Biochemist: The target is the Bacillaceae UPF0178 protein HAL01_06990.

Target sequence: MIFVDADSCPVTDQIIKIAGEYNQGVTLVKSYAHYSVKPLPEHVKVIYVDQEKEATDYRIMRHLTRSDHLITADYGLASLALAKASCVIHPKGFAYEKDTIEQLLQSRYLSSQVRKSGGRMKGPKPYSDEDRRLFTATFTQLLDSL

Starting minibinder: NSEEEEEDEELLRAVRKYKRLVMDYATRLAADGSNDEDDIEFLDDMLRQAAKLQRIVQLLAEERQQ

The predicted pose of the binder on its target:
Amino acid sequence: MIFVDADSCPVTDQIIKIAGEYNQGVTLVKSYAHYSVKPLPEHVKVIYVDQEKEATDYRIMRHLTRSDHLITADYGLASLALAKASCVIHPKGFAYEKDTIEQLLQSRYLSSQVRKSGGRMKGPKPYSDEDRRLFTATFTQLLDSL
Amino acid sequence: NSEEEEEDEELLRAVRKYKRLVMDYATRLAADGSNDEDDIEFLDDMLRQAAKLQRIVQLLAEERQQ
């Protein structure tokens, strides 16, 4: 099963489309703040979480098995999900590894040192068409390997 | 069972590693005297995530005992 942390995912439409082409089921997990009446294909399910009662991340972790995959931008959830899921992918098109958090923190620390010395660093970039193409390639490659 | 016990131990290791990495990062920022608002906000978010992850692992373990 492909689980999606849908509240912060910019590529949900791409996930649904590609998974449908590969006959793979998708479960979107999202809060009621993102409730939608949009019809969904037969291969897509939605789990709505009442955030007053439980965290969305907890619901995802309850359902994940070794045969499942997760799409999330949340580094914390991903660090737990690596213990249970087969593959965890960021919407920017990289697969999470056990050292991904360490690499992120090292990169941020180096950036802080450049700013302290008066250097110039790039600010955060919006989600781009290039990011979307990279995600599409990475996700398609996962589904081809199944 | 031993599969559930292995999973719980792996989840606990993941939370401990996450906390250690975040605390090491916080220590380095403090040692350098960093006061960038974006870095402080990011650290605060990571610390809040660490508490959430600990709670998630606790709840999963409690659910198994019931």

Structural biologist: All structures and outcomes here are computed predictions, not measurements.

Biochemist: Might the binder's S34Y/D36M variant be expected to bind the target more poorly?

Structural biologist: No; binding should be similar. In the binder's loop, Y34 gains contact with target K116, while M36 rests against target R115 instead of forming a salt bridge. The starting design remains the current lead.

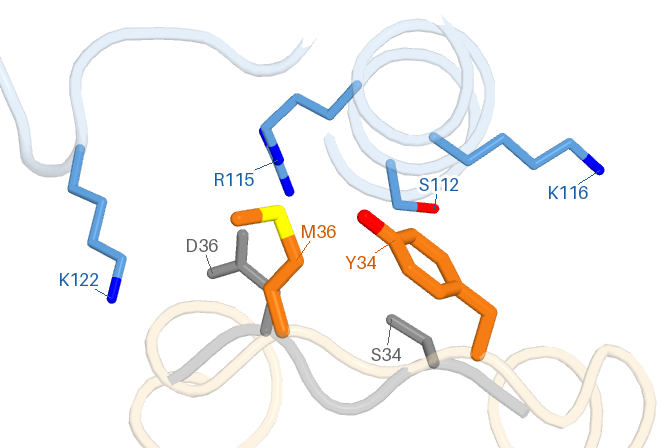
S34Y/D36M near target R115 and K116, with old side chains gray, new ones orange and target residues blue. Here and below, any dashes link polar atoms that lie close in one sampled model; the description keeps to bonds found in a majority of the models.

Biochemist: Can you tell me whether E7Q/Y18V/M46I/I56L damages the interface?

Structural biologist: Yes, binding likely suffers badly. The original side chains, spread over both helices, touch target residues including K84, I101, L105 and M61. The variant cannot be placed reliably, so contacts cannot tell us which swap is responsible.

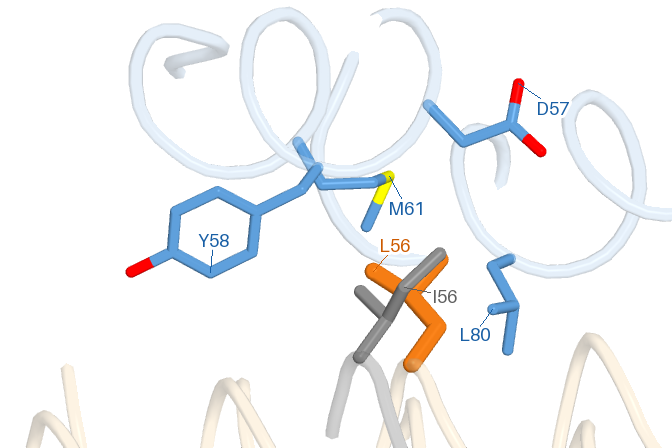
I56L with target D57, Y58, M61 and L80.

Biochemist: Does K17T/I56V lose affinity?

Structural biologist: No, predicted affinity is preserved. T17 gives up a hydrogen bond to the backbone of target K98. V56 keeps isoleucine's target neighbors and adds E54, suggesting that a smaller branched hydrophobe fits here. Neither swap is kept.

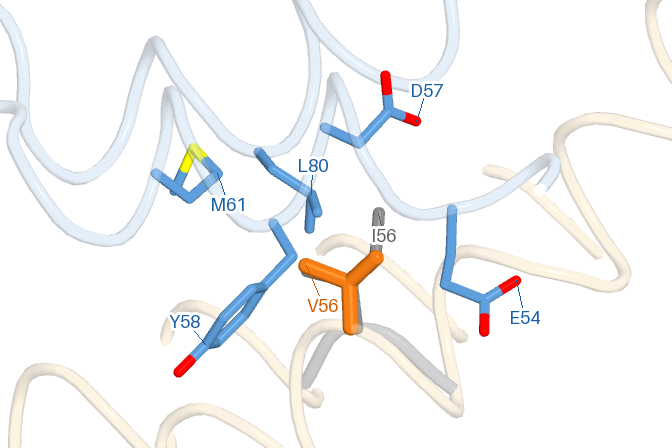
I56V with target E54, D57, Y58, M61 and L80.

Biochemist: Might E7I/L59R bind more poorly?

Structural biologist: No; it should bind about equally well. I7 still touches target K84 but cannot form the salt bridge, and R59 lies against target Y58 as leucine does. Binder R55 gains a salt bridge to target E54, possibly compensating. The current lead stays.

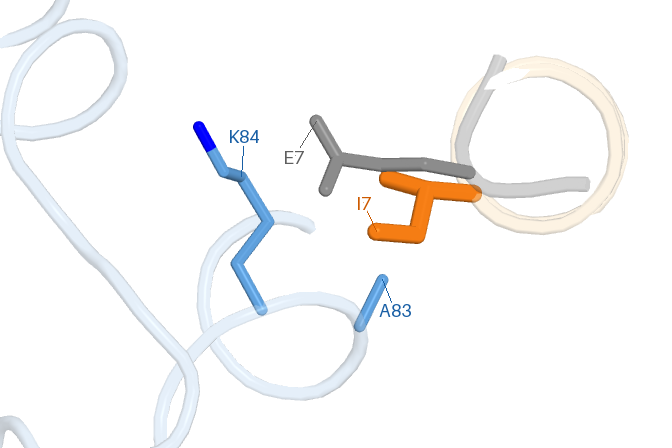
E7I beside target A83 and K84.

Biochemist: Would L11W/Y18T damage the interface?

Structural biologist: Yes, binding likely suffers greatly. In the first helix, W11 keeps target L80 and trades A83 for M61. Binder Y18 sits against target G76 and I101, whereas threonine only grazes S79 and I101. Losing the ring is a plausible cause, though the bulky tryptophan may contribute.

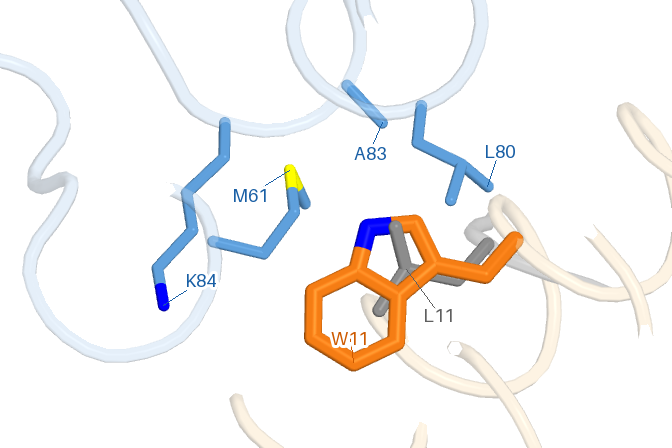
L11W among target M61, L80, A83 and K84.

Biochemist: Does Y18F/K19T lose affinity?

Structural biologist: No, it gains predicted affinity. F18 retains target G76 and I101 and adds Y75 and S79, while binder K17 gains a salt bridge to target D99. The ring may settle better without its hydroxyl. Position 19 makes no lasting contact either way, but an indirect effect remains possible. Both swaps enter the current lead.

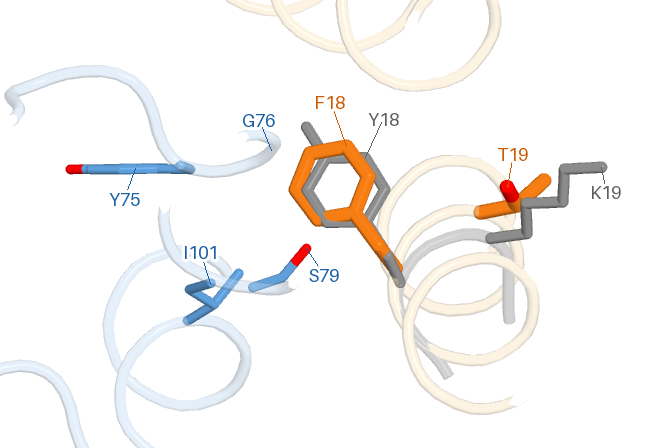
Y18F/K19T with target Y75, G76, S79 and I101.

Biochemist: Might D39Y/L53N/L59Y/L60D bind more poorly than that new lead?

Structural biologist: Yes, poorer binding is expected. In the second helix, Y39 exchanges salt bridges to target R108 and R115 for packing, and D60 largely loses leucine's hold on target Y58, M61 and R62. Y59 still meets target Y58. N53 adds hydrogen bonds to target G76 and S79, apparently too little to offset the losses.

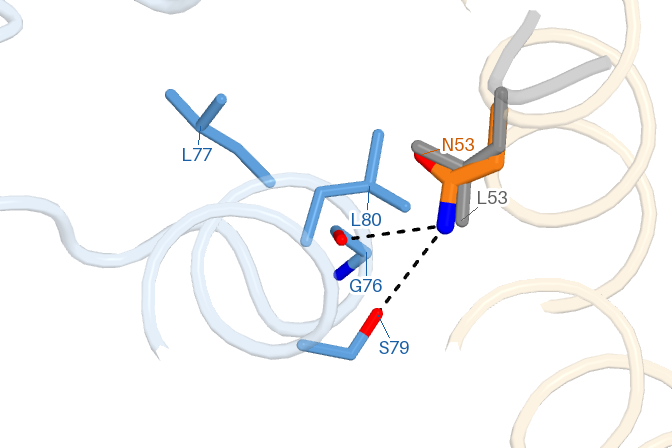
L53N near target G76, L77, S79 and L80.

Biochemist: Can you tell me whether A14I/K17Q/R28W/I56N harms the interface?

Structural biologist: Yes, binding likely suffers severely. I14 packs more closely against target S79 and L80, and W28 keeps target Y109, but Q17 loses its links to target K98 and D99. N56 hydrogen-bonds to target D57 while leaving M61 and L80. A polar amide probably suits that greasy patch poorly, though its effect isn't isolated.

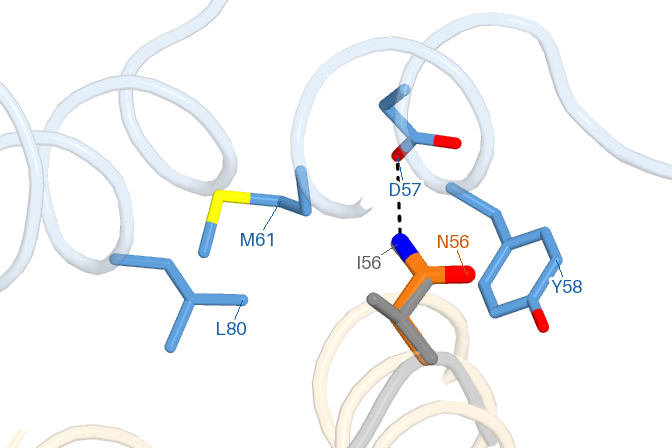
I56N with target D57, Y58, M61 and L80.

Biochemist: Does I56V/L59R lose affinity?

Structural biologist: No, modelled affinity holds, and the current lead is unchanged. R59 maintains contact with target Y58. This time V56 loses target M61 and L80 while gaining E54, so losing those two contacts cannot by itself explain the previous trial.

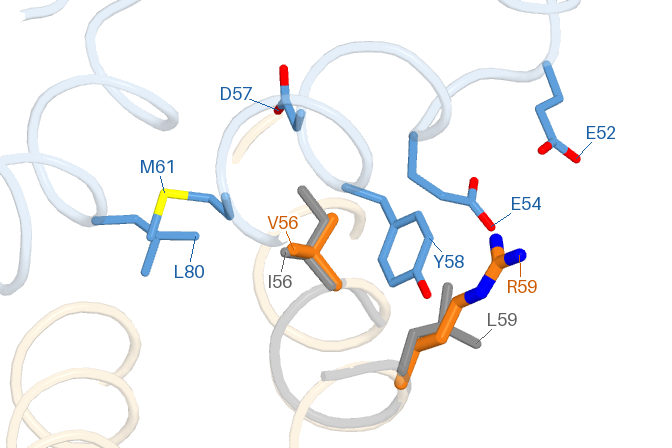
I56V/L59R near target E54, D57, Y58, M61 and L80.

Biochemist: Should we expect F18I/L29F to bind more poorly?

Structural biologist: Yes, much poorer binding is expected. I18 keeps target S79 and I101 but loses Y75 and G76, and neighboring binder K17 loses its polar contacts. Position 29 has little contact to lose. That suggests position 18 needs an aromatic ring's shape and reach as well as hydrophobicity.

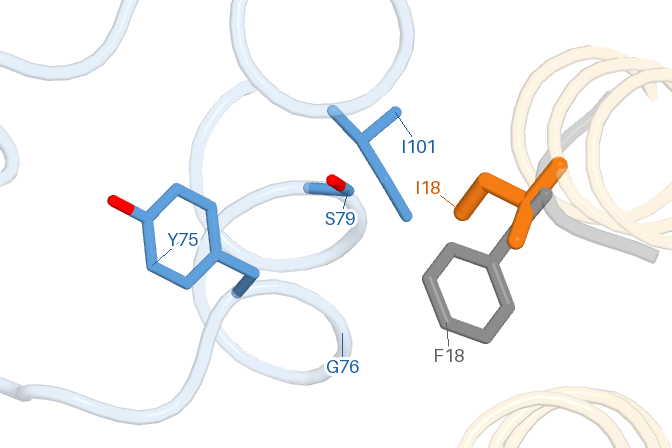
F18I among target Y75, G76, S79 and I101.

Biochemist: Would Y25I/Q49N damage the interface?

Structural biologist: Yes, binding likely suffers. Binder Y25 spans target L105, R108 and Y109, whereas isoleucine reaches only L105. The shorter N49 hydrogen-bonds to target D74 but loses glutamine's bonds to the backbone of target Y75 and G76. Reduced reach at either position could be responsible.

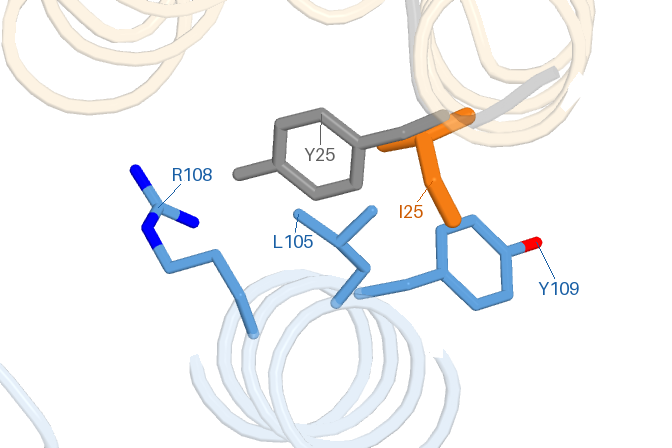
Y25I beside target L105, R108 and Y109.

Biochemist: Does K17R/K52R/L53I/L59R lose affinity?

Structural biologist: No, it is predicted to gain affinity. R17 keeps lysine's contacts and adds a salt bridge to target E102. R52 retains bridges to target D57 and D74 while adding packing against K53 and E54. I53 and R59 keep their positions' existing partners. Arginine's broad charged group may suit these acidic patches, but no single swap can take the credit. All four join the current lead.

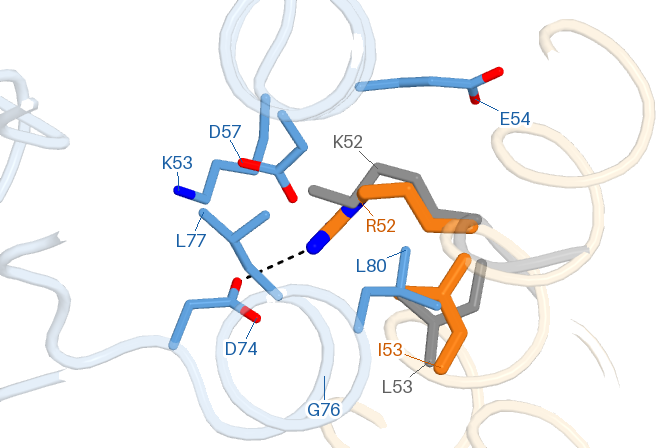
K52R/L53I with target K53, E54, D57, D74, G76 and L80.

Biochemist: Might E7Y/L11F/R59E/L60M bind more poorly?

Structural biologist: Yes, weaker binding is expected. Y7 trades the salt bridge with target K84 for a hydrogen bond to R66, and M60 loses target R62. E59 still touches target Y58, but its negative charge may be unwelcome near the target's acidic residues. F11 touches more of the target than leucine does, without rescuing the variant.

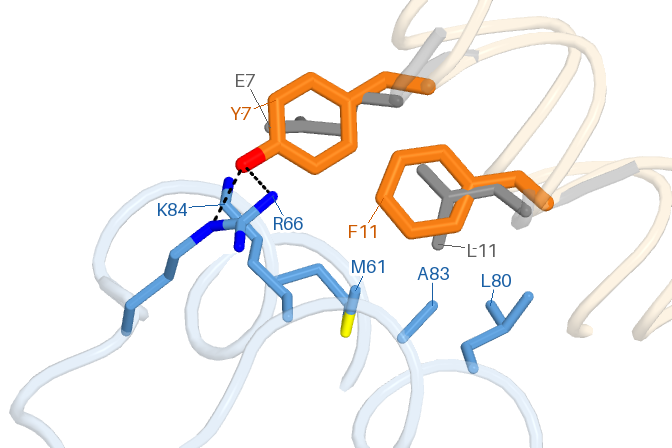
E7Y/L11F near target M61, R66, L80, A83 and K84.

Biochemist: Can you tell me whether E10A/R28L damages the interface?

Structural biologist: Binding likely holds. A10 loses the salt bridge to target R66, and L28 loses a hydrogen bond to target Q106 while staying against Y109. Those polar links seem dispensable, perhaps because water can replace them. The current lead stands.

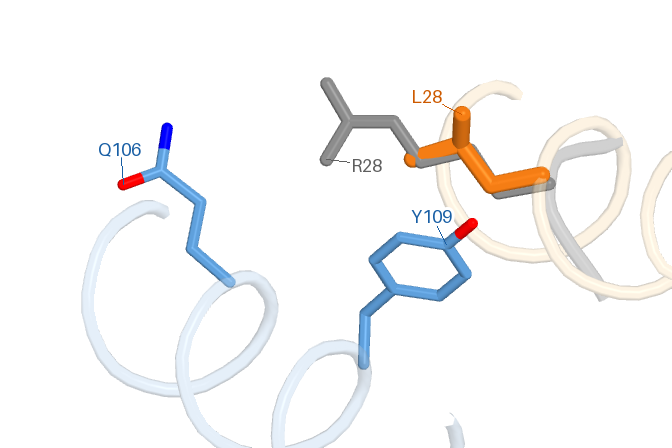
R28L beside target Q106 and Y109.

Biochemist: Does E7D/F42N lose affinity?

Structural biologist: Yes, a large loss is predicted. Binder F42 lies against target Y75, L105 and R108, while asparagine only brushes R108. Binder F18 also loses some packing, and D7 switches its salt bridge from target K84 to R66. Since position 7 accepts isoleucine in an earlier trial, the missing ring is the likelier cause.

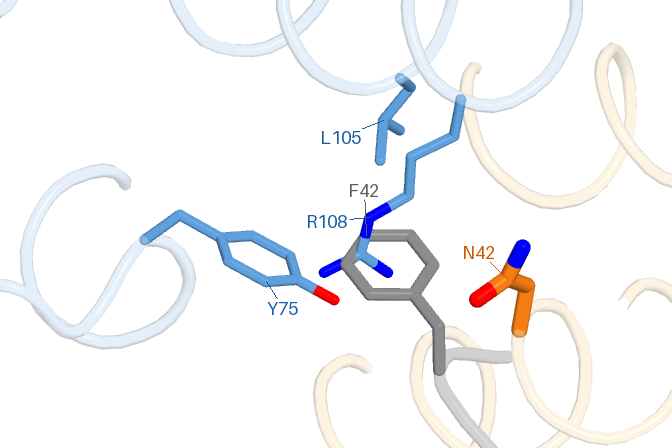
F42N with target Y75, L105 and R108.

Biochemist: Might E10A/D32A bind more poorly?

Structural biologist: No; binding should be comparable. The bridge to target R66 goes again. A32 loses contact with target Y109 but keeps its hydrogen bond to target K116, which uses the binder's backbone and so needs no aspartate. Neither swap is carried forward.

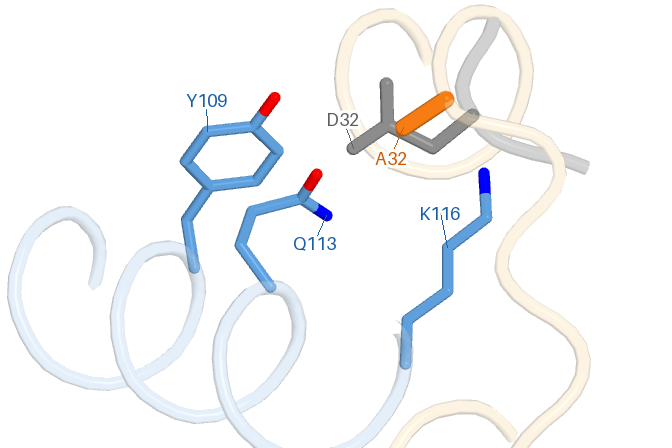
D32A near target Y109, Q113 and K116.

Biochemist: Would L11M/R28L harm the interface?

Structural biologist: No, binding likely holds. Flexible M11 keeps target L80 and adds A83 and K84, while L28 again retains only target Y109. Salt bridges to target K84, R66 and D99 disappear, perhaps offsetting the extra packing. The current lead stays.

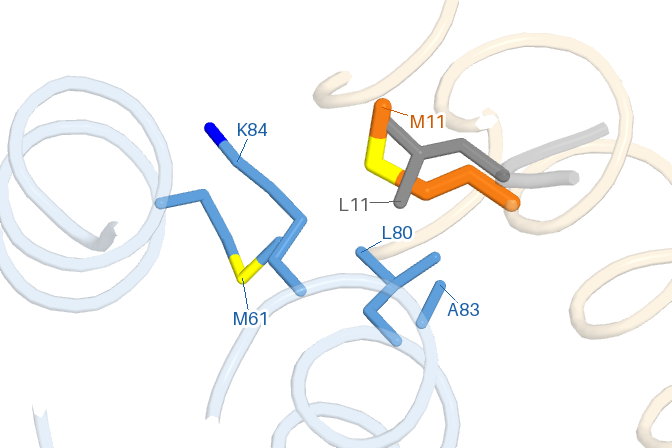
L11M among target M61, L80, A83 and K84.

Biochemist: Does E7L/Y25F/R52Q/R59E lose affinity?

Structural biologist: Yes, predicted affinity falls sharply. No dependable bound arrangement emerges, so the new contacts are unknown. R52Q removes the charge that pairs with target D57 and D74, and R59E adds an acid on the same helix. That could matter, but so could losing the bridge to target K84 or the hydroxyl of binder Y25.

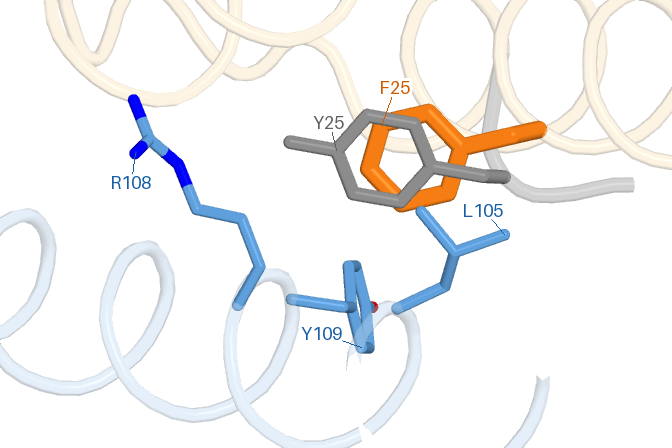
Y25F, laid onto the earlier design's pose, with target L105, R108 and Y109.

Biochemist: Which design comes out best overall?

Structural biologist: The one carrying K17R/Y18F/K19T/K52R/L53I/L59R. It is predicted to bind better than the start, with a confidently modelled interface.

Final sequence: NSEEEEEDEELLRAVRRFTRLVMDYATRLAADGSNDEDDIEFLDDMLRQAARIQRIVQRLAEERQQ

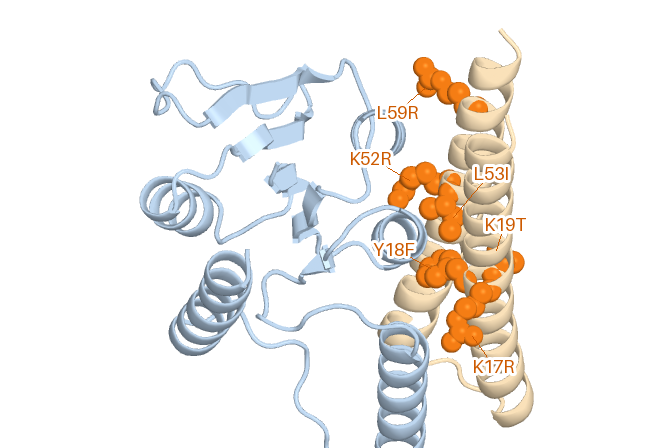
The final complex, with the target pale blue, the binder pale orange and side chains that differ from the start as orange spheres.

Biochemist: What does this target want from a binder?

Structural biologist: The predictions favor an aromatic center: binder F18 against target Y75, G76, S79 and I101, binder F42 against target Y75, L105 and R108, and probably binder Y25 beside target Y109. They also favor aliphatic side chains at binder positions 11, 53, 56 and 60, covering the target surface around Y58, M61 and L80.

Around that packing, they favor complementary charges: binder R17 facing target D99 and E102, binder R52 facing target D57 and D74, and probably binder D39 facing target R108 and R115. Glutamine at binder position 49 reaches the target's backbone. Binder positions 10, 28, 32, 34 and 36 appear more forgiving.

Because the swaps come in groups, these individual preferences are inferences. The predictions argue against removing the binder's rings at 18, 25 or 42, putting small polar residues at 56 or 60, or making the stretch from 52 to 59 more negative.